Researcher: The target is a bacterial four-helix bundle protein. Which site does the nanobody binder occupy?

Target sequence: MGNKDIVDRTYSFALRVIKLVSSLPHNKVCEVIGGQLLRSGTSVGANMEEAQAAYSKKEFCNKIGISHKEARESNYWLRLLKDSGQVKAELIKNITSESEEIVKILFSIGKKSKMTVK

Starting nanobody: EVQLVESGGGLVKPGGSLRLSCAASGFTFSDYLMAWFRQAPGKEREFVSAIGDPGYILYARSVKGRFTISRDNAKNSLYLQMNSLRAEDTAVYYCAASDGLFLPYSDERYDYWGQGTLVTVSS

The two are predicted to dock like this:
């Protein structure tokens, strides 16, 4: 867990989001929230990939910041799906917990990258 | 004066394990991205693994699942646990430090380097 490559971790999270969204009930609420979650949840890893390819400290900090915000947004959509009763809590519990861990990791990376602006 | 001193290299059979250490001094260790690179005979130096703090860990594809990087900021020490070693892992392993988190795979980004420790994997 703590030794997992961060690029792999955010990629795996995106795959879990895709699987969850594909399994949502077919109704308007799930279509809208699921669409938002699909965008934000896959963007976490996409921006982490871009951060690894950054050519400057400024670009790196920017991409990590975006990835962090997308992880927070993903957590929000996941909590809405759970608390609105659209998905059974046990089916969404583990992915919601992972989103919280990713938020913490990305916040810390972002904080540290700002401290290294020299 | 910045110093990075590697230790723990040696001769090991394929499938074996080694643990490398890197003792750091002369900078605020916890502020740095720490990494391991390696250079096999006749090859360019290549990225092995990097660790920032916390949760920012990267591995080269060739070592994922076999190597584990870690650090102890209280002891100013970086570690590399190498399991399931292969002949292809034979190289001089270098400890490196960078004051930023970007371009972690590029050796040009790292400001400080140790002298290296030799790992030989042979039957």
């Amino acid at each position: 867990m703590g030794n997992k490559d961060i690029v792999d971790r955010t990629y795996s999270f995106a795959l879990r989001v895709i699987k969850l969204v594909s399994s949502l009930p077919h109704n308007k609420v799930c279509e809208v929230i699921g669409g938002q979650l699909l965008r934000s949840g896959t963007s976490v890893g996409a921006n982490m990939e871009e951060a690894q390819a950054a050519y400057s400290k400024k670009e790196f900090c920017n991409k990590i910041g975006i990835s962090h915000k997308e992880a927070r947004e993903s957590n929000y959509w996941l909590r809405l799906l759970k608390d609105s009763g659209q998905v059974k809590a046990e089916l969404i519990k583990n992915i919601t917990s992972e989103s919280e861990e990713i938020v913490k990791i990305l916040f810390s990376i972002g904080k540290k990258s700002k401290m290294t602006v020299k | 004066e910045v110093q990075l001193v590697e230790s723990g290299g040696g001769l090991v059979k394929p499938g074996g394990s080694l643990r490398l250490s890197c003792a750091a001094s002369g900078f605020t260790f916890s502020d740095y991205l720490m990494a391991w690179f390696r250079q096999a005979p006749g090859k360019e130096r290549e990225f092995v693994s990097a660790i920032g703090d916390p949760g920012y860990i990267l591995y080269a594809r060739s070592v994922k699942g076999r190597f584990t990087i870690s650090r102890d900021n209280a002891k100013n020490s970086l570690y590399l646990q190498m399991n399931s070693l292969r002949a292809e892992d034979t190289a001089v392993y270098y400890c490196a430090a960078s004051d930023g988190l970007f371009l972690p795979y590029s050796d040009e980004r790292y400001d400080y380097w140790g002298q290296g420790t030799l790992v030989t994997v042979s039957s």

Modeller: The site spans the target's N-terminal segment, the region from Q52 to F60, and a helix carrying I109 and K112. Numbering is sequential along each chain, not an antibody scheme. All structures and binding effects here are computed estimates that await experimental testing.

Researcher: With the starting nanobody as the baseline, what does Y32F+P104D do?

Modeller: It ranks far lower. Binder Y32 only grazes target K112, as binder P104 does target Q52. The variant has no reliable pose, and those faint contacts do not explain why.

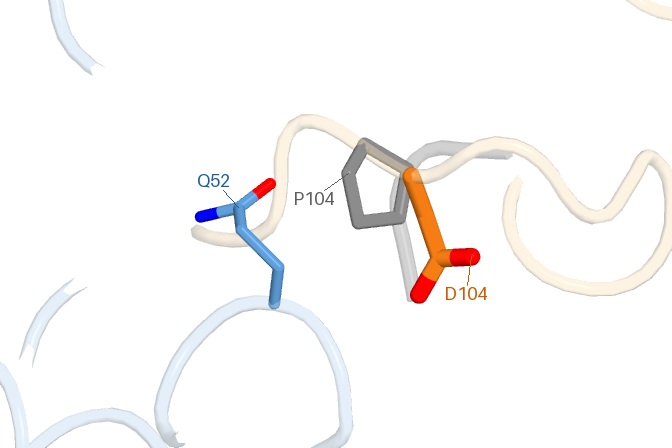
P104D is shown near target Q52, with the old side chain gray, the new one orange and target residues blue. Dashes in these pictures mark polar contacts in a single prediction; the text counts only contacts that most of the models share.

Researcher: And L58Y+Y105K?

Modeller: The calculation strongly disfavors it. Binder L58 rests against target I6 and Q52, and binder Y105 against that same glutamine. The variant cannot be placed confidently; either added bulk or added charge could be responsible.

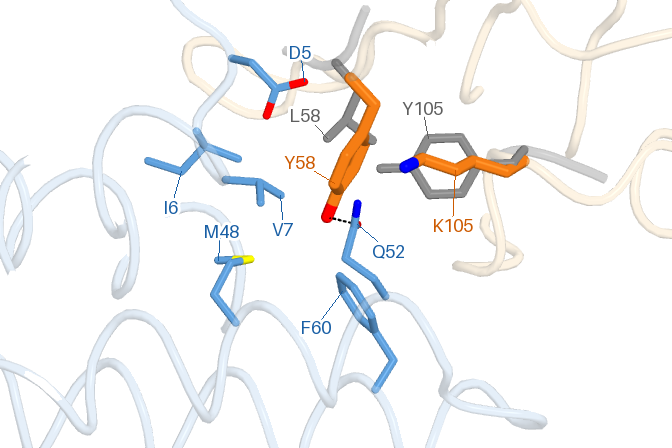
L58Y+Y105K is shown with target I6, Q52 and nearby residues.

Researcher: What about Y56P, in CDR2?

Modeller: It is predicted to be highly deleterious. Binder Y56 covers target I6 and I109, and no dependable pose emerges with proline, which removes the aromatic ring and may also distort the loop.

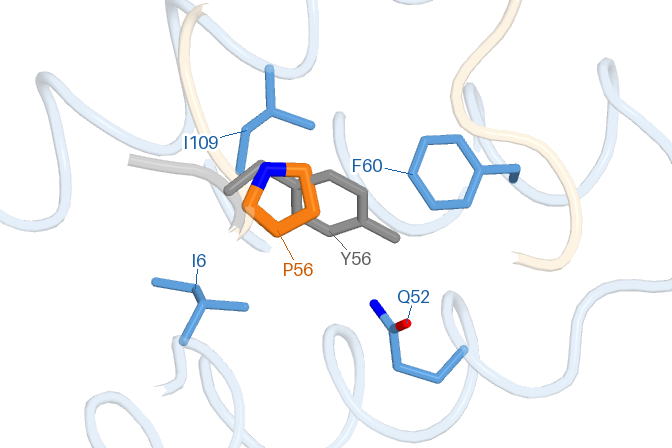
Y56P is overlaid on the earlier pose, beside target I6, Q52, F60 and I109.

Researcher: How does P54N fare?

Modeller: It is far inferior by the score, and its placement is uncertain. Binder P54 only brushes target I105, so its value may lie in holding CDR2 in shape.

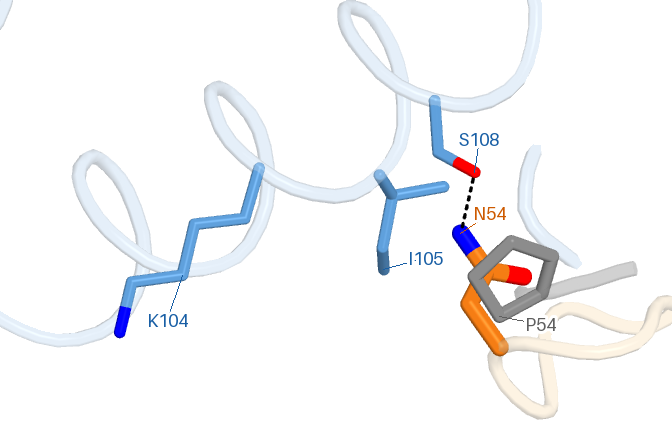
P54N appears with target K104, I105 and S108.

Researcher: What happens with F102W, in CDR3?

Modeller: It ranks higher and becomes the baseline. Phenylalanine lies against target Y55, S56, K57 and F60; tryptophan keeps the latter three and reaches T116. Binder L103 now meets target Y55, and binder Y59 gains a hydrogen bond to the target's N3 backbone. The larger ring probably covers this surface more fully.

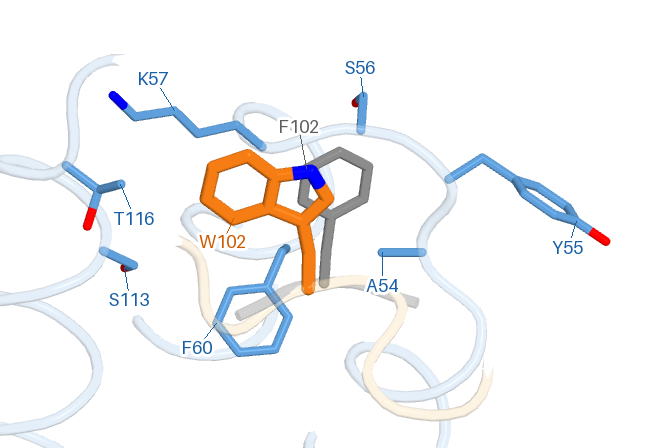
F102W is shown among target Y55, S56, K57, F60 and T116.

Researcher: From there, Y59W+Y105E?

Modeller: It ranks far lower, with no trustworthy pose. Binder Y59 hydrogen-bonds with target N3 and D5, while binder Y105 now only skims target Q52. Losing the Y59 hydroxyl could matter, but this step does not separate the replacements.

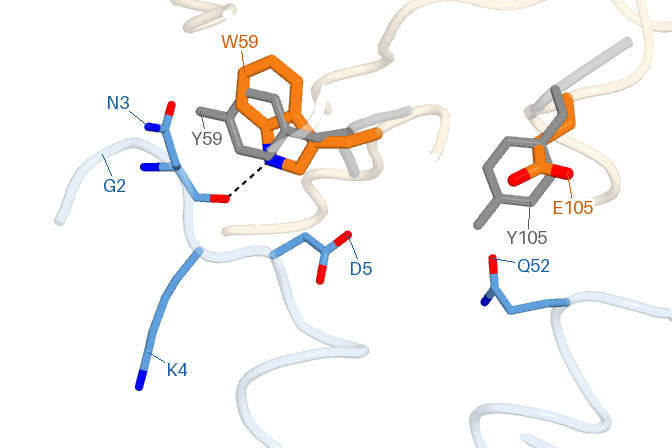
Y59W+Y105E appears with target N3, D5 and Q52.

Researcher: And L101V+R109D?

Modeller: The pair is strongly disfavored by the calculation. Binder L101 nestles against target F60, I109 and K112, and binder R109 sits near the similarly charged target K118. Aspartate might ease that repulsion, but no reliable pose results, perhaps because valine lacks leucine's reach.

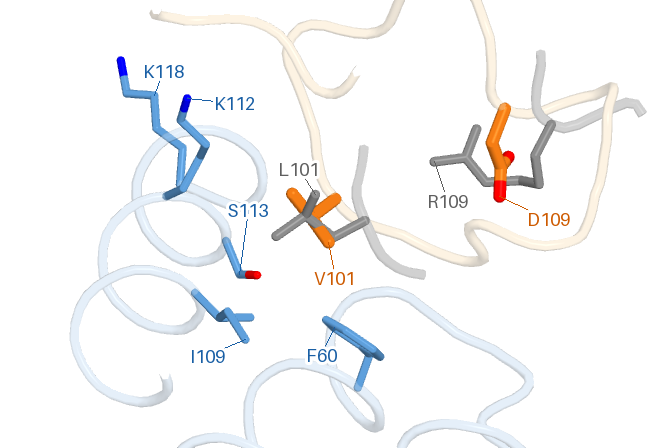
L101V+R109D is shown with target F60, I109, K112 and K118.

Researcher: What does D53L+L101K do?

Modeller: It is predicted to be severely deleterious, leaving the pose unresolved. Binder D53 hydrogen-bonds to target S108 and forms a salt bridge with K112, which a leucine side chain cannot do. Lysine at binder position 101 would also bring charge to a largely hydrophobic patch. Either could contribute.

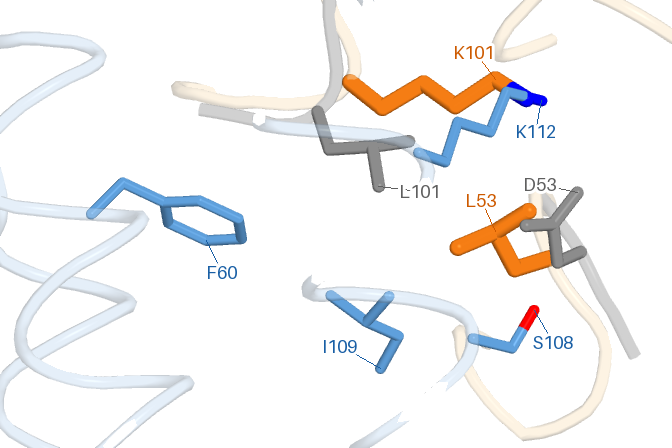
D53L+L101K is overlaid on the earlier pose, near target F60, S108, I109 and K112.

Researcher: What about G52Y+G100D?

Modeller: The modelled interaction gets stronger, giving a new baseline. The glycines offered little contact; now binder Y52 leans on target K112, and binder D100 forms a salt bridge with target K57. Binder W102 adds contacts with target A54 and Y55. Target K112 trades its bonds to binder S30 and D53 for one to the D99 backbone. Both new side chains plausibly suit the lysines, though neither can take sole credit.

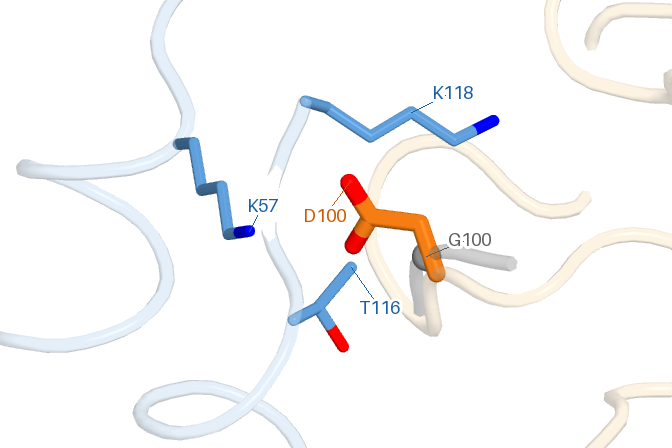
G100D is shown with target K57, T116 and K118.

Researcher: How does P104T+Y105K compare?

Modeller: It is predicted to be neutral, so the baseline stays. Both positions lose their faint contact with target Q52, while binder K64 gains a salt bridge with target D5. This suggests L58Y was the problem in L58Y+Y105K, although the baseline differed then.

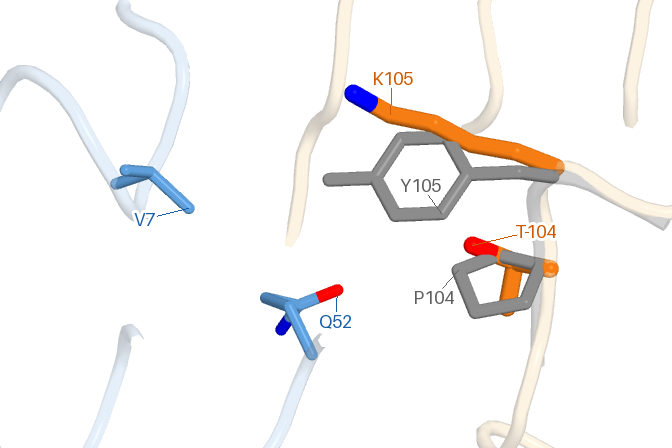
P104T+Y105K appears beside target V7 and Q52.

Researcher: And D111E?

Modeller: It ranks about the same and is not kept. Neither acidic side chain makes lasting contact with the target from this CDR3 position.

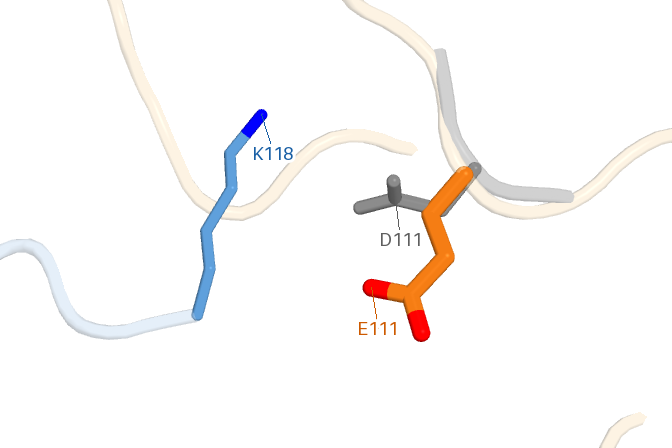
D111E is shown with target K118.

Researcher: What does Y105R do?

Modeller: The modelled interaction is essentially unchanged, and the baseline stands. Tyrosine skims target V7 and Q52, whereas arginine just reaches D5, as might be expected at the interface's edge.

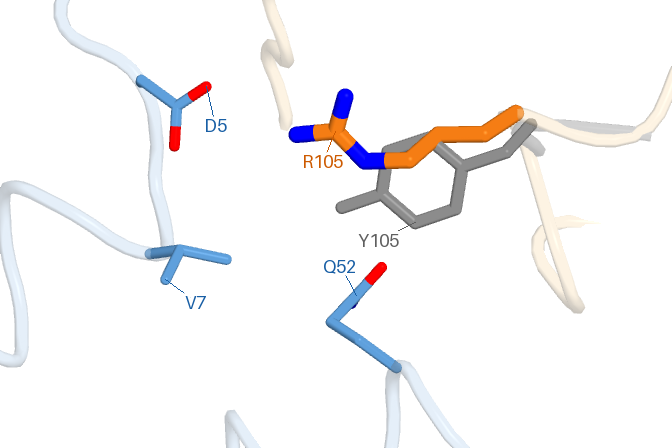
Y105R appears with target D5, V7 and Q52.

Researcher: How about G55W+L101D?

Modeller: It is far inferior by the score and has no credible pose. Binder G55 lightly touches target I6 and I105, where tryptophan may not fit. Aspartate would also replace leucine's hydrophobic contact with target F60 and I109 with a charge that is costly to bury.

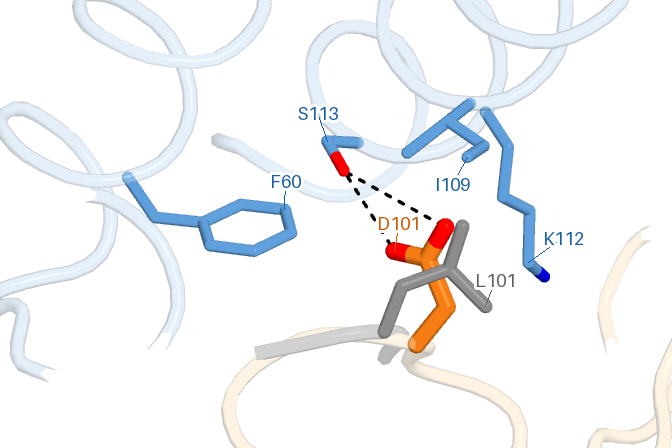
L101D is shown with target F60, I109, K112 and S113.

Researcher: And S98K+D107P?

Modeller: This step is predicted to be beneficial and becomes the baseline. Neither position steadily contacts the target, before or after, but binder D99 swaps its backbone hydrogen bond to target K112 for a salt bridge. The benefit may be indirect, through the shape of CDR3, and could come from either replacement.

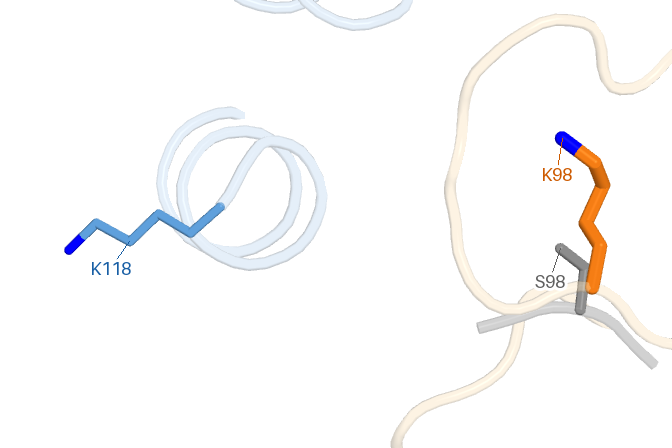
S98K appears with target K118.

Researcher: What happens with D100Q+W102Q?

Modeller: The modelled interaction gets much weaker. Binder Q100 lacks the salt bridge to target K57. Binder Q102 still meets target K57 and F60, but loses Y55, S56 and the hydrogen bond to the A54 backbone. Glutamine apparently cannot stand in for the charge, the broad ring, or both.

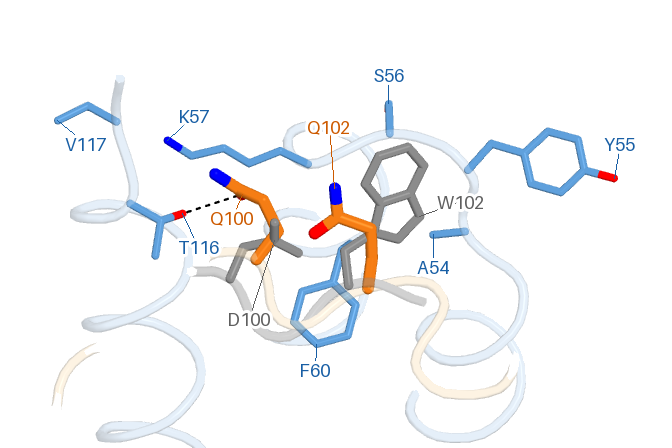
D100Q+W102Q is shown with target A54, Y55, S56, K57, F60 and T116.

Researcher: And L101Y+P104T?

Modeller: It ranks far lower. Tyrosine keeps leucine's target partners, F60, I109 and K112, and threonine gives up a slight touch on Q52. However, binder D99 loses its salt bridge, and binder Y59 and K64 no longer rest against target D5. Since P104T was tolerated in another pair, the likelier cause is a bulky tyrosine shifting the fit.

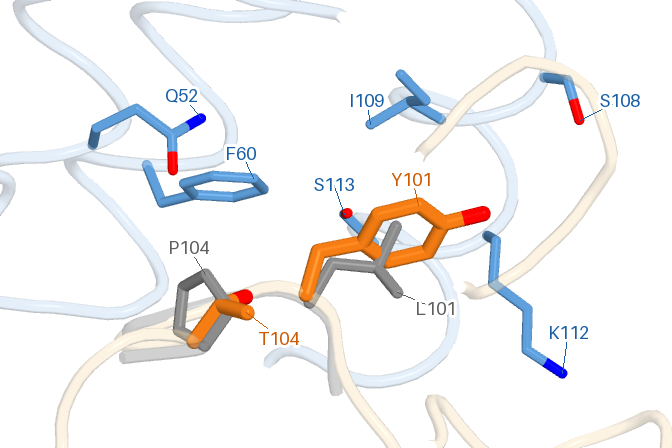
L101Y+P104T appears with target Q52, F60, I109 and K112.

Researcher: How does D53E fare?

Modeller: It is predicted to be neutral and is not carried forward. Either acid hydrogen-bonds to target S108, so the extra length seems to matter little.

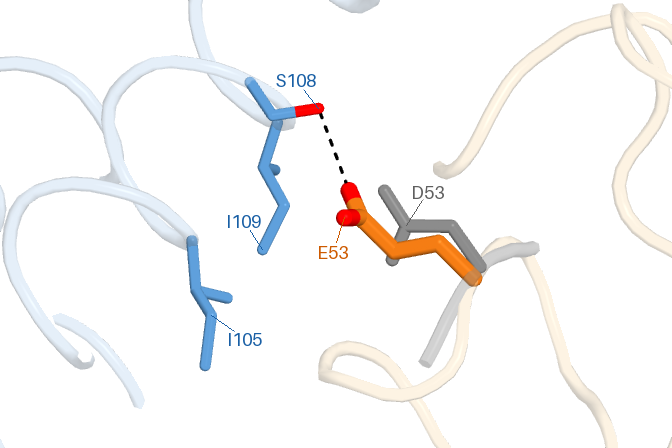
D53E is shown beside target I105, S108 and I109.

Researcher: What about Y52D+Y56W?

Modeller: The calculation disfavors it. Binder D52 exchanges ring contact with target K112 for salt bridges to K112 and K114. Binder W56 additionally reaches target M48 and I64, but lacks tyrosine's hydrogen bond to Q52. Although new hydrogen bonds form elsewhere, target K112 loses its bonds to binder D31 and D99. The added contacts apparently do not repay those displaced.

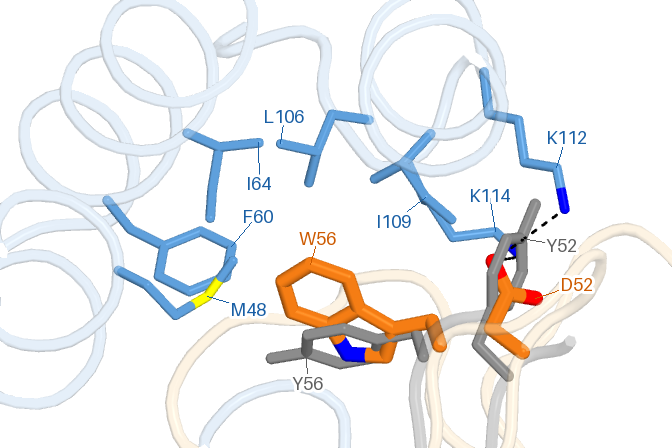
Y52D+Y56W appears with target M48, F60, I64, I109, K112 and K114.

Researcher: Which design ranks highest overall?

Modeller: The one carrying G52Y+S98K+G100D+F102W+D107P. It ranks far above the start, and its interface is predicted with confidence.

Its sequence: EVQLVESGGGLVKPGGSLRLSCAASGFTFSDYLMAWFRQAPGKEREFVSAIYDPGYILYARSVKGRFTISRDNAKNSLYLQMNSLRAEDTAVYYCAAKDDLWLPYSPERYDYWGQGTLVTVSS

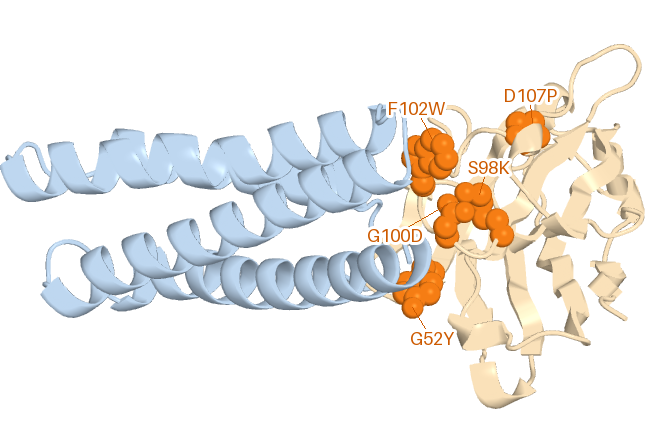
The whole complex shows the target in pale blue and the binder in pale orange, with side chains that differ from the start as orange spheres.

Researcher: What does this target want from a binder?

Modeller: The predictions favor hydrophobic contacts flanked by acids. In the binder's CDR3, that means leucine at 101 against target F60 and I109, tryptophan at 102 over the Y55 to F60 region, and aspartates at 99 and 100 facing target K112 and K57.

In CDR2, they favor tyrosines at 52 and 56, against target K112 and the I6 and I109 surface respectively, with proline at 54 and either acid at 53 for target S108. Binder I57, L58 and Y59, with framework K64 and T68, hold the target's N-terminal segment. The binder's K98 and P107 pair may help indirectly, while its positions 105 and 111 accept some variation.

The calculations argue against Y56P, P54N and glutamines at binder positions 100 and 102 together. Every variant with a smaller, charged or aromatic residue at binder position 101 also ranks far lower, though each carries a second replacement.